# A helical minibinder against *Oceanobacillus iheyensis* acylphosphatase

The binder covers a surface of acylphosphatase made up of a glycine-rich loop, the start of the following helix, a second loop and neighbouring strand residues.

Target sequence: MRHIKVNVKGQVQGVGFRYFTQQAATENAIVGWVRNEDDGSVLIEAQGEDKNVDAFLNEVEKGPTKFARVQDMEVKELAEDTELTKFEVKY

Starting binder, 86 residues: SEELERAKEHYLRLAVEGVAYAEENFPDDPDIALTAKNLRKFLEELEANPDALNFKVNEDRAREKLKDLIAMTGELIQDIEVREAQ

Predicted complex (target, then binder):
Amino acid sequence: MRHIKVNVKGQVQGVGFRYFTQQAATENAIVGWVRNEDDGSVLIEAQGEDKNVDAFLNEVEKGPTKFARVQDMEVKELAEDTELTKFEVKY
Amino acid sequence: SEELERAKEHYLRLAVEGVAYAEENFPDDPDIALTAKNLRKFLEELEANPDALNFKVNEDRAREKLKDLIAMTGELIQDIEVREAQ
């Protein structure tokens, strides 16, 4: 079980990236959330089985489309014990 | 294929209607406004290049553009639905 917070920088807002991230999370049994940040980045909190988190991060880094361009991902490990139960878009 | 053409027609209509709805009802929501702006620009580019979504001309390119359309339209509609539920 891994629990992470990820800051994604690049051309990632207003290009379907949050929608894609939610689909990728559902496909990999990831719980958490995704949010646009005021500085143009996207912040993700994700928790799931180690292999599933790895697969999820790989999909996020590749991006969904030509318009979404991930330029940098900063990953921080968090302690397990969150009570997250689904993956949702936060505002 | 017929399924791809139906998906194309469906999402093009949703995108056009969704952008107009977003611009009228959520002009000050930063997430909705940004997606609507980008989607409107994408729709204008598709209109200027009608072969971009022509599966008979170039299936791989058309599938890629359809993915772009679906992702941006889906994000816009989802944001609208969440905001209206609040």
């Amino acid at each position: 079980m891994r629990h992470i917070k990820v800051n994604v920088k690049g051309q990632v807002q207003g290009v379907g990236f949050r929608y894609f991230t939610q689909q990728a999370a559902t496909e990999n049994a990831i719980v958490g959330w995704v949010r646009n940040e005021d500085d143009g980045s996207v912040l993700i909190e994700a928790q799931g089985e180690d292999k599933n988190v790895d697969a999820f991060l790989n999909e996020v880094e590749k991006g969904p489309t030509k318009f979404a361009r991930v330029q940098d991902m900063e990953v921080k490990e968090l302690a397990e014990d969150t009570e997250l139960t689904k993956f949702e878009v936060k505002y | 294929s017929e399924e791809l053409e139906r998906a194309k027609e469906h999402y093009l209509r949703l995108a056009v209607e969704g952008v107009a709805y977003a611009e009228e009802n959520f002009p000050d929501d930063p997430d909705i406004a940004l997606t609507a702006k980008n989607l409107r620009k994408f729709l204008e580019e598709l209109e200027a290049n009608p072969d971009a979504l022509n599966f008979k001309v170039n299936e791989d390119r058309a599938r890629e553009k359809l993915k772009d359309l679906i992702a941006m339209t889906g994000e816009l509609i989802q944001d609208i639905e969440v905001r209206e539920a609040q």

All structures and binding effects described here come from computation, not measurement. Each design is built from the best design so far, initially the starting binder, and compared with it.

## 1. p.Asp31Gln/p.Asp68Glu/p.Met72Leu

Binder Asp31 touches target Arg18 and hydrogen-bonds to Asn36. Binder Asp68 and Met72 share target Phe67, also touching Thr65 and Val15, respectively. Following these edits, the complex shows greatly impaired predicted binding. No reliable pose emerges, and no single edit can be blamed.

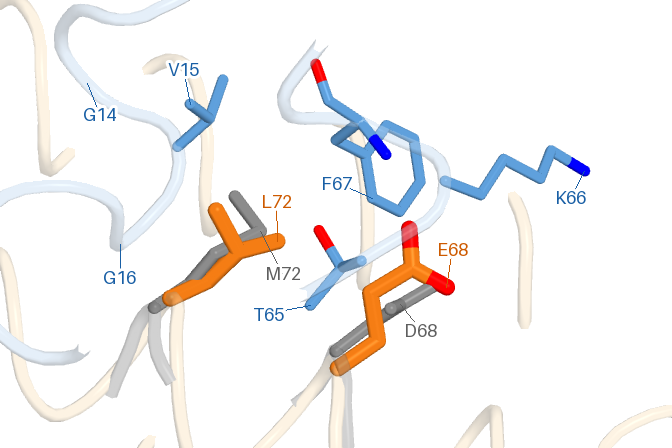
Edits p.Met72Leu/p.Asp68Glu overlaid on the earlier pose near target Val15, Thr65 and Phe67, with old side chains gray, new ones orange and target residues blue. Throughout, dashed lines are the polar contacts of just the one model drawn; the discussion ignores those that don't recur across predictions.

## 2. p.Leu34Ala

Binder Leu34 rests against target Gln13 and Gly14. In this variant, the modelled association is far weaker than in the starting binder. Its placement is uncertain, but alanine is probably too short to cover this loop.

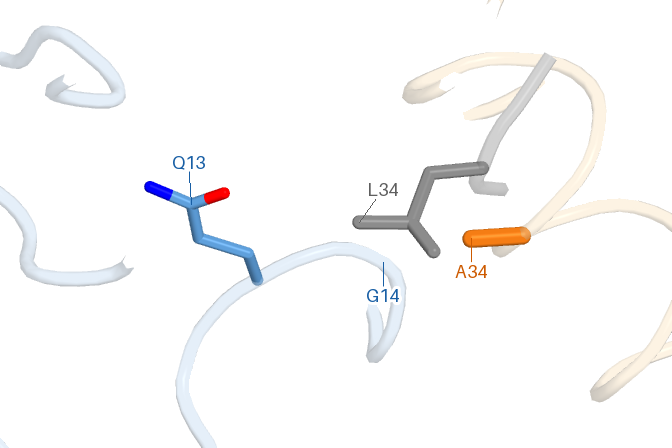
Edit p.Leu34Ala beside target Gln13 and Gly14.

## 3. p.Asp31Gln

Binder Asp31, the partner of target Arg18 and Asn36, now changes alone. For this binder, the edit is predicted to help binding, and it is carried forward. Gln31 keeps the hydrogen bond to target Asn36, while binder Thr35 gains contact with target Gly14. The longer, neutral side chain may let the helix settle against the loop.

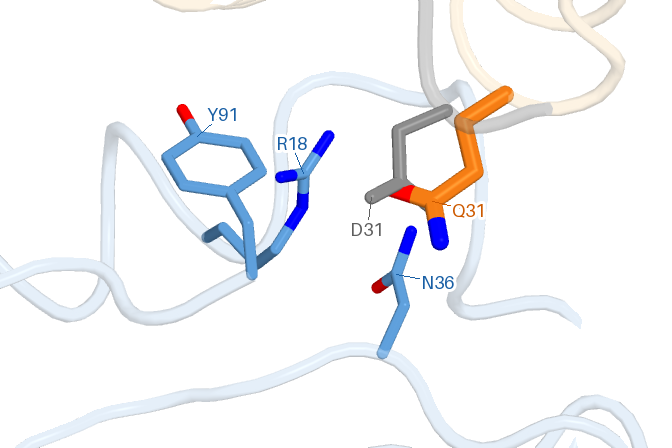
Edit p.Asp31Gln near target Arg18, Asn36 and Tyr91.

## 4. p.Phe42Asn/p.Glu45Met/p.Ala71Leu/p.Glu75Tyr

Binder Phe42 lies against target Phe67, while binder Glu45 and Ala71 only graze the surface. Binder Glu75 hydrogen-bonds to the target backbone from Gly16 to Tyr19 and forms a salt bridge with Arg18. Following these edits, computed binding is severely impaired, with no dependable pose. A carboxylate suits the exposed amides at the start of a helix, so losing Glu75 is a plausible cause.

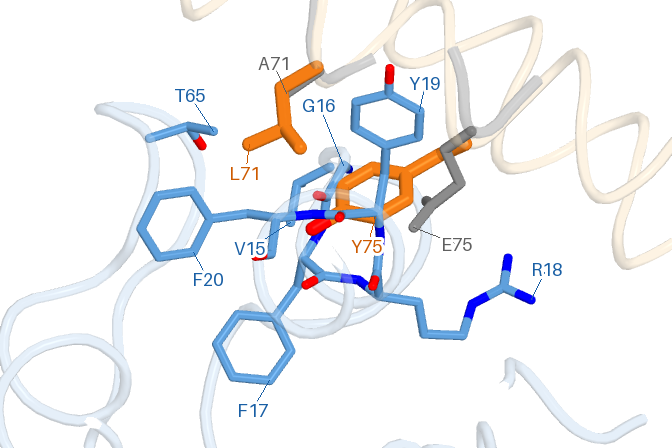
Edits p.Glu75Tyr/p.Ala71Leu overlaid on the earlier pose near target Val15 to Phe20 and Thr65.

## 5. p.Leu34Phe/p.Glu45Gly/p.Glu75Leu

Binder Leu34 covers target Gln13 and Gly14, binder Glu45 skims target Phe67, and binder Glu75 caps the target helix. In this variant, the predicted association is much weaker than in the best design so far. The pose is unresolved. Leucine cannot make the capping bonds and glycine may loosen the binder's helix, though neither effect is isolated.

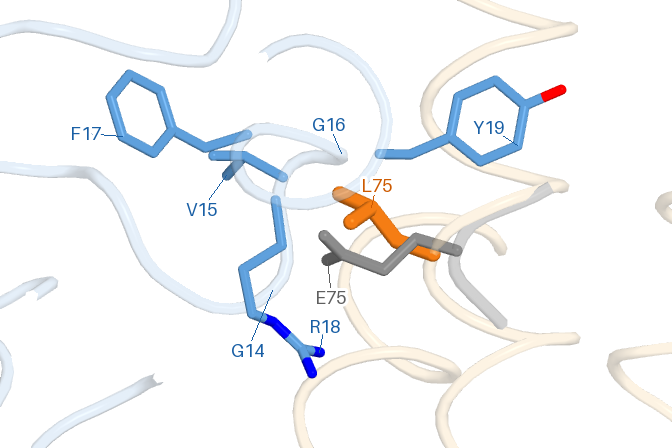
Edit p.Glu75Leu overlaid on the earlier pose near target Gly14 to Tyr19.

## 6. p.Gln31Phe/p.Phe42Val/p.Ala71Asp

Binder Gln31 bonds to target Asn36, binder Phe42 meets target Phe67, and binder Ala71 brushes target Gly16, Tyr19 and Thr65. These edits are predicted to hinder binding greatly. With no trustworthy pose, one can only suspect factors such as the cost of burying Asp71's charge.

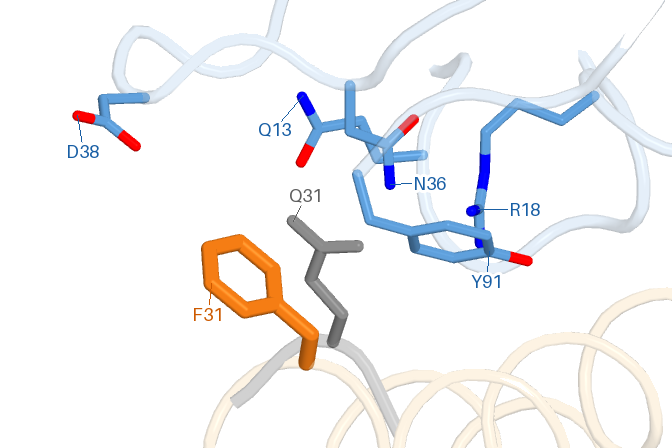
Edit p.Gln31Phe overlaid on the earlier pose near target Gln13, Arg18 and Asn36.

## 7. p.Met72Leu

Binder Met72 sits against target Val15 and Phe67. Following this edit alone, the complex shows sharply impaired modelled binding and no clear pose. Branched leucine may fit less readily than flexible methionine in this particular sequence, but no contacts are available to confirm it.

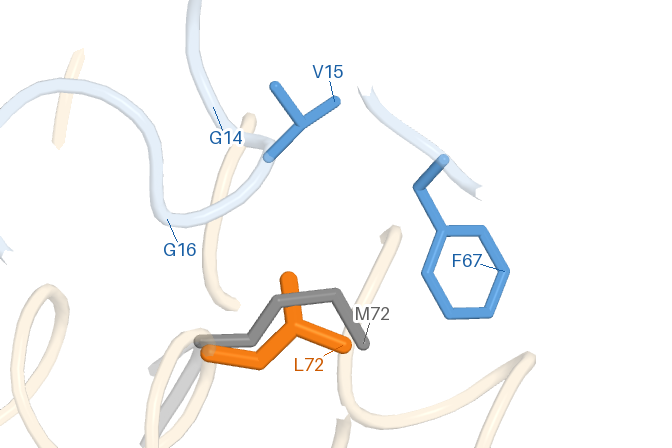
Edit p.Met72Leu beside target Val15 and Phe67.

## 8. p.Phe42Thr/p.Glu75Gln/p.Val82Ala

Binder Phe42, Glu75 and Val82 engage the target's Phe67, helix start and Tyr91, respectively. In this variant, the association is expected to be far weaker than in the best design so far. No convincing pose appears. Glutamine has glutamate's shape without its charge, which suggests that charge matters here, although the other edits may contribute.

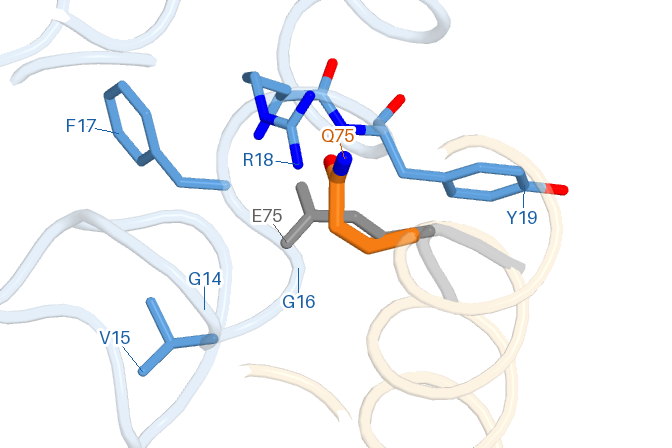
Edit p.Glu75Gln overlaid on the earlier pose near target Gly14 to Tyr19.

## 9. p.Glu45Gln

Binder Glu45 makes only glancing contact with target Phe67. For this binder, the edit hinders predicted binding. Gln45 makes the same light contact, so packing does not explain the result. Lost attraction to nearby target Lys66 might.

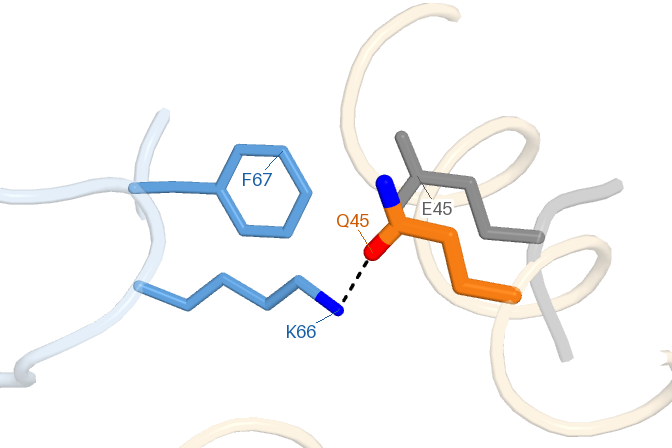
Edit p.Glu45Gln near target Lys66 and Phe67.

## 10. p.Leu34Ala/p.Ala52Gly/p.Met72Leu

Binder Leu34 and Met72 both touch the target's glycine-rich loop, whereas Ala52, in a binder loop, has no lasting contact. Following these edits, computed binding is heavily impaired, and the placement is uncertain. This agrees with the separate results for p.Leu34Ala and p.Met72Leu.

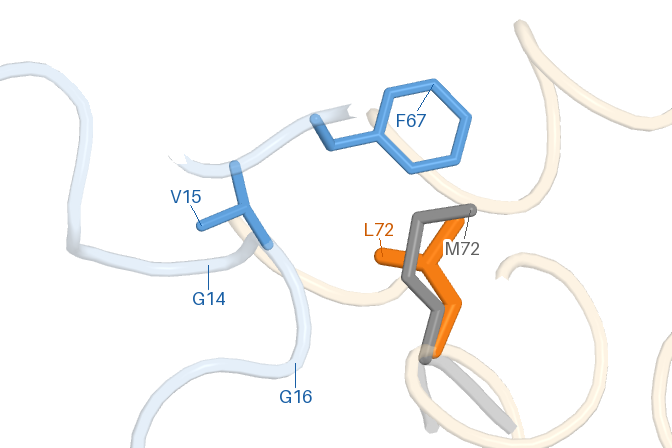
Edit p.Met72Leu near target Gly14 to Gly16 and Phe67.

## 11. p.Thr35Tyr/p.Phe42Val/p.Asp79Met

Binder Thr35 and Phe42 touch target Gly14 and Phe67, respectively. Binder Asp79 pairs with target Arg18 and hydrogen-bonds to Tyr91. In this variant, the modelled association is much weaker than in the best design so far. No pose is reliable, but tyrosine may crowd the loop, and methionine cannot replace aspartate's polar bonds.

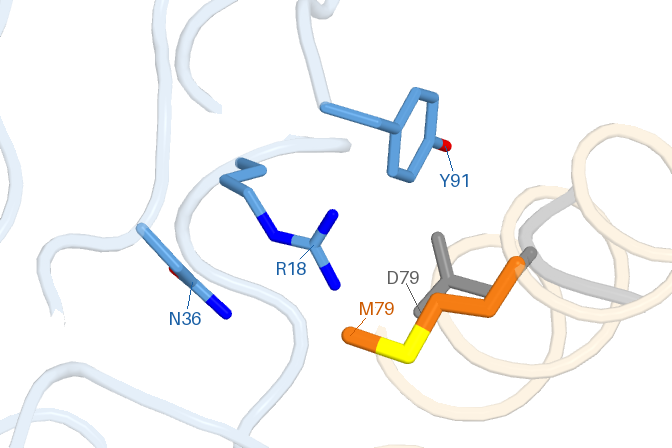
Edit p.Asp79Met overlaid on the earlier pose near target Arg18, Asn36 and Tyr91.

## 12. p.Tyr21Arg/p.Asp68Glu/p.Met72Leu/p.Val82Met

Binder Tyr21 has no persistent target contact, while Asp68 meets target Thr65 and the Lys66 backbone. Binder Met72 touches target Val15 and Phe67, and binder Val82 touches target Tyr91. Together, these edits are predicted to help binding greatly, and all are carried forward.

Leu72 and Met82 keep their predecessors' partners, Glu68 retains target Thr65, and Arg21 stays outside the interface. Binder Gln78 gains target Val89, and binder Lys65 no longer sits near the like charge of target Lys66, both plausible benefits. Since p.Met72Leu is unfavourable alone, its effect apparently depends on the accompanying edits.

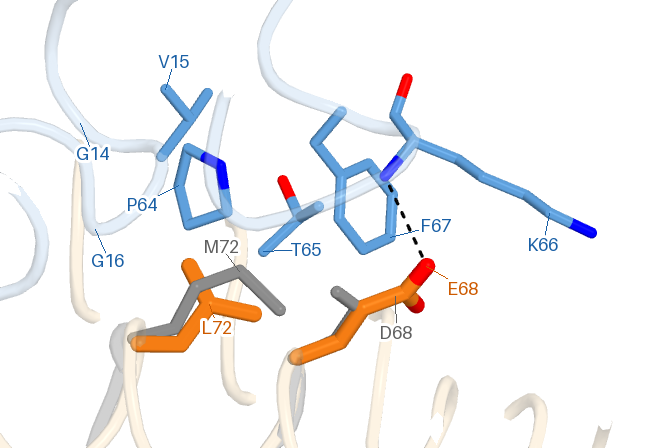
Edits p.Met72Leu/p.Asp68Glu near target Val15, Thr65, Lys66 and Phe67.

## 13. p.Gln31Glu/p.Glu68Tyr/p.Glu75Asp

Binder Gln31 now only brushes target Arg18, Asn36 and Tyr91. Binder Glu68 meets target Thr65, and binder Glu75 caps the helix. Following these edits, the complex shows impaired predicted binding.

Glu31 remains marginal and Tyr68 adds target Val15. Asp75 keeps the salt bridge but loses the bond to target Arg18's backbone, while binder Gln78 and Asp79 lose packing against target Val89 and Tyr91. The shorter carboxylate may pull the binder out of position.

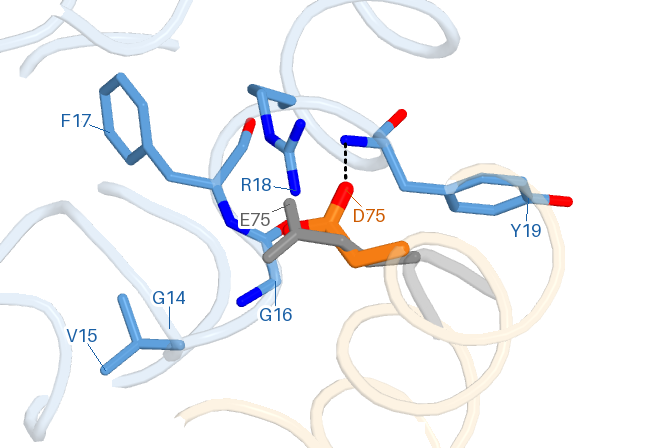
Edit p.Glu75Asp beside target Gly14 to Tyr19.

## 14. p.Phe42Tyr/p.Leu72Gly/p.Glu75Val

Binder Phe42 and Leu72 share target Phe67, Leu72 also covers target Val15, and binder Glu75 holds the helix start. In this variant, the computed association is far weaker than in the best design so far. No settled pose results, probably because hydrophobic packing and the capping bonds are removed together.

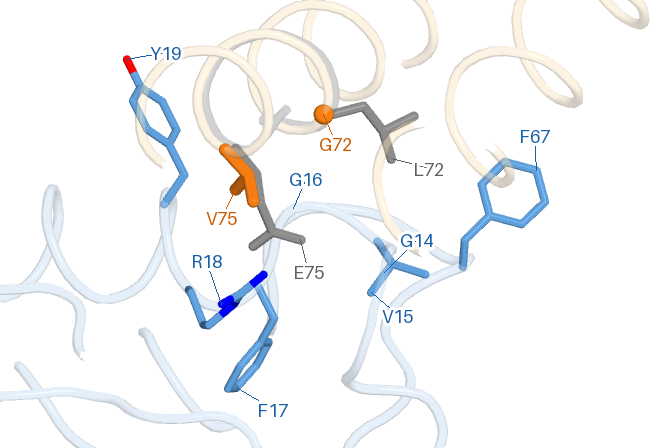
Edits p.Glu75Val/p.Leu72Gly near target Gly14 to Tyr19 and Phe67.

## 15. p.Gln31Ile/p.Phe42Thr/p.Gln78Met

Binder Gln31 is peripheral, and Phe42 rests on target Phe67. Binder Gln78 hydrogen-bonds to target Gln22 and touches Val89. For this binder, the edits help modelled binding, and they are carried forward.

Ile31 makes only light contacts, and Met78 keeps target Val89 without the hydrogen bond. Thr42 scarcely reaches target Phe67, but binder Asn38 and Lys41 now lie against that ring, and binder Glu45 forms a salt bridge with target Lys66. The smaller residue 42 may let its neighbours approach, though its role is not isolated.

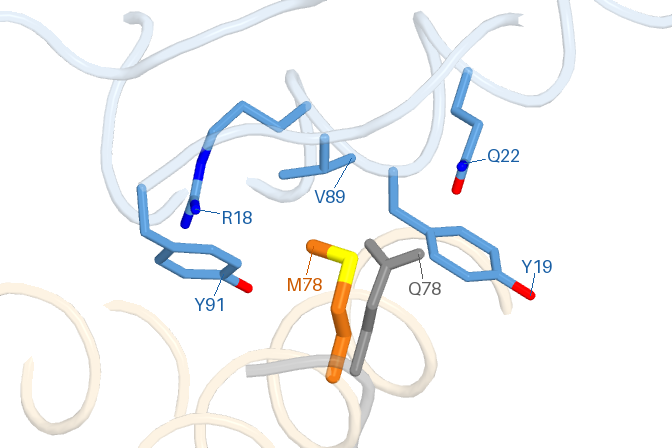
Edit p.Gln78Met near target Tyr19, Gln22, Val89 and Tyr91.

## 16. p.Ile31Leu/p.Leu34Val/p.Glu68Pro/p.Glu75Ser

Binder Ile31 skims the surface, while Leu34, Glu68 and Glu75 engage the target's Gly14, Thr65 and helix start, respectively. Following these edits, predicted binding is greatly impaired.

Leu31 gains target Gln13 and Pro68 keeps Thr65, but Val34 hardly reaches target Gly14. Ser75 lacks the salt bridge and hydrogen-bonds only to target Tyr19's backbone. The diminished cap is a likely cause, perhaps compounded by proline straining the binder's helix.

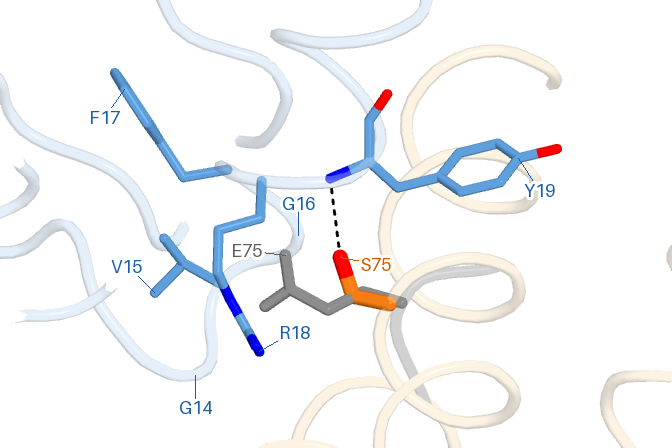
Edit p.Glu75Ser beside target Gly14 to Tyr19.

## 17. p.Asp79Val

Binder Asp79 forms a salt bridge with target Arg18 and a hydrogen bond with Tyr91. In this variant, the association is predicted to be far weaker than in the best design so far. Val79 merely grazes both partners, and binder Glu75 loses its bond to target Gly16. Asp79 thus appears to support the neighbouring cap as well as making its own bonds.

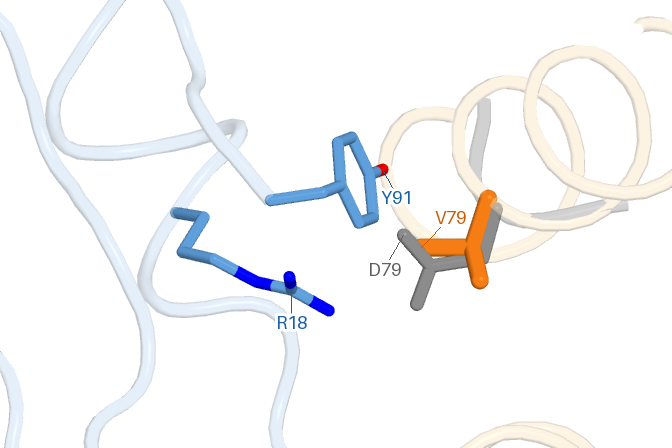
Edit p.Asp79Val beside target Arg18 and Tyr91.

## What this target wants from a binder

Design 15 is the best overall, with predicted binding far better than at the start. It carries p.Tyr21Arg/p.Asp31Ile/p.Phe42Thr/p.Asp68Glu/p.Met72Leu/p.Gln78Met/p.Val82Met.

Final sequence: SEELERAKEHYLRLAVEGVARAEENFPDDPIIALTAKNLRKTLEELEANPDALNFKVNEDRAREKLKELIALTGELIMDIEMREAQ

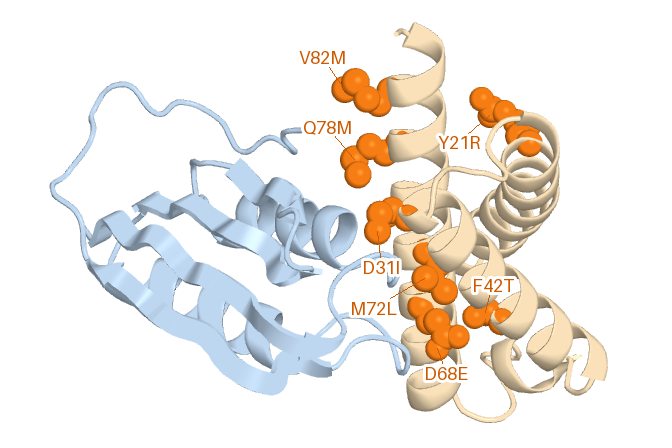
The final complex, with the target pale blue, the binder pale orange and side chains that differ from the start as orange spheres.

The predictions chiefly favour carboxylates on the binder's third helix: Glu75 at the target backbone from Gly16 to Tyr19, and Asp79 against target Arg18 and Tyr91. Every design replacing either fares worse, although Glu75 is never changed alone.

Around them, the models favour leucine at binder position 34 over target Gly14, and an acid at 45 near target Lys66. Hydrophobic side chains suit binder position 72, against target Val15 and Phe67, and positions 78 and 82, against target Val89 and Tyr91. Binder positions 31 and 42 accept quite different residues, while the choice between methionine and leucine at 72 depends on context. The predictions argue against neutralising the acids at 45, 75 and 79, shortening Leu34 or Glu75 and, more tentatively, placing glycine or proline in the contacting helices.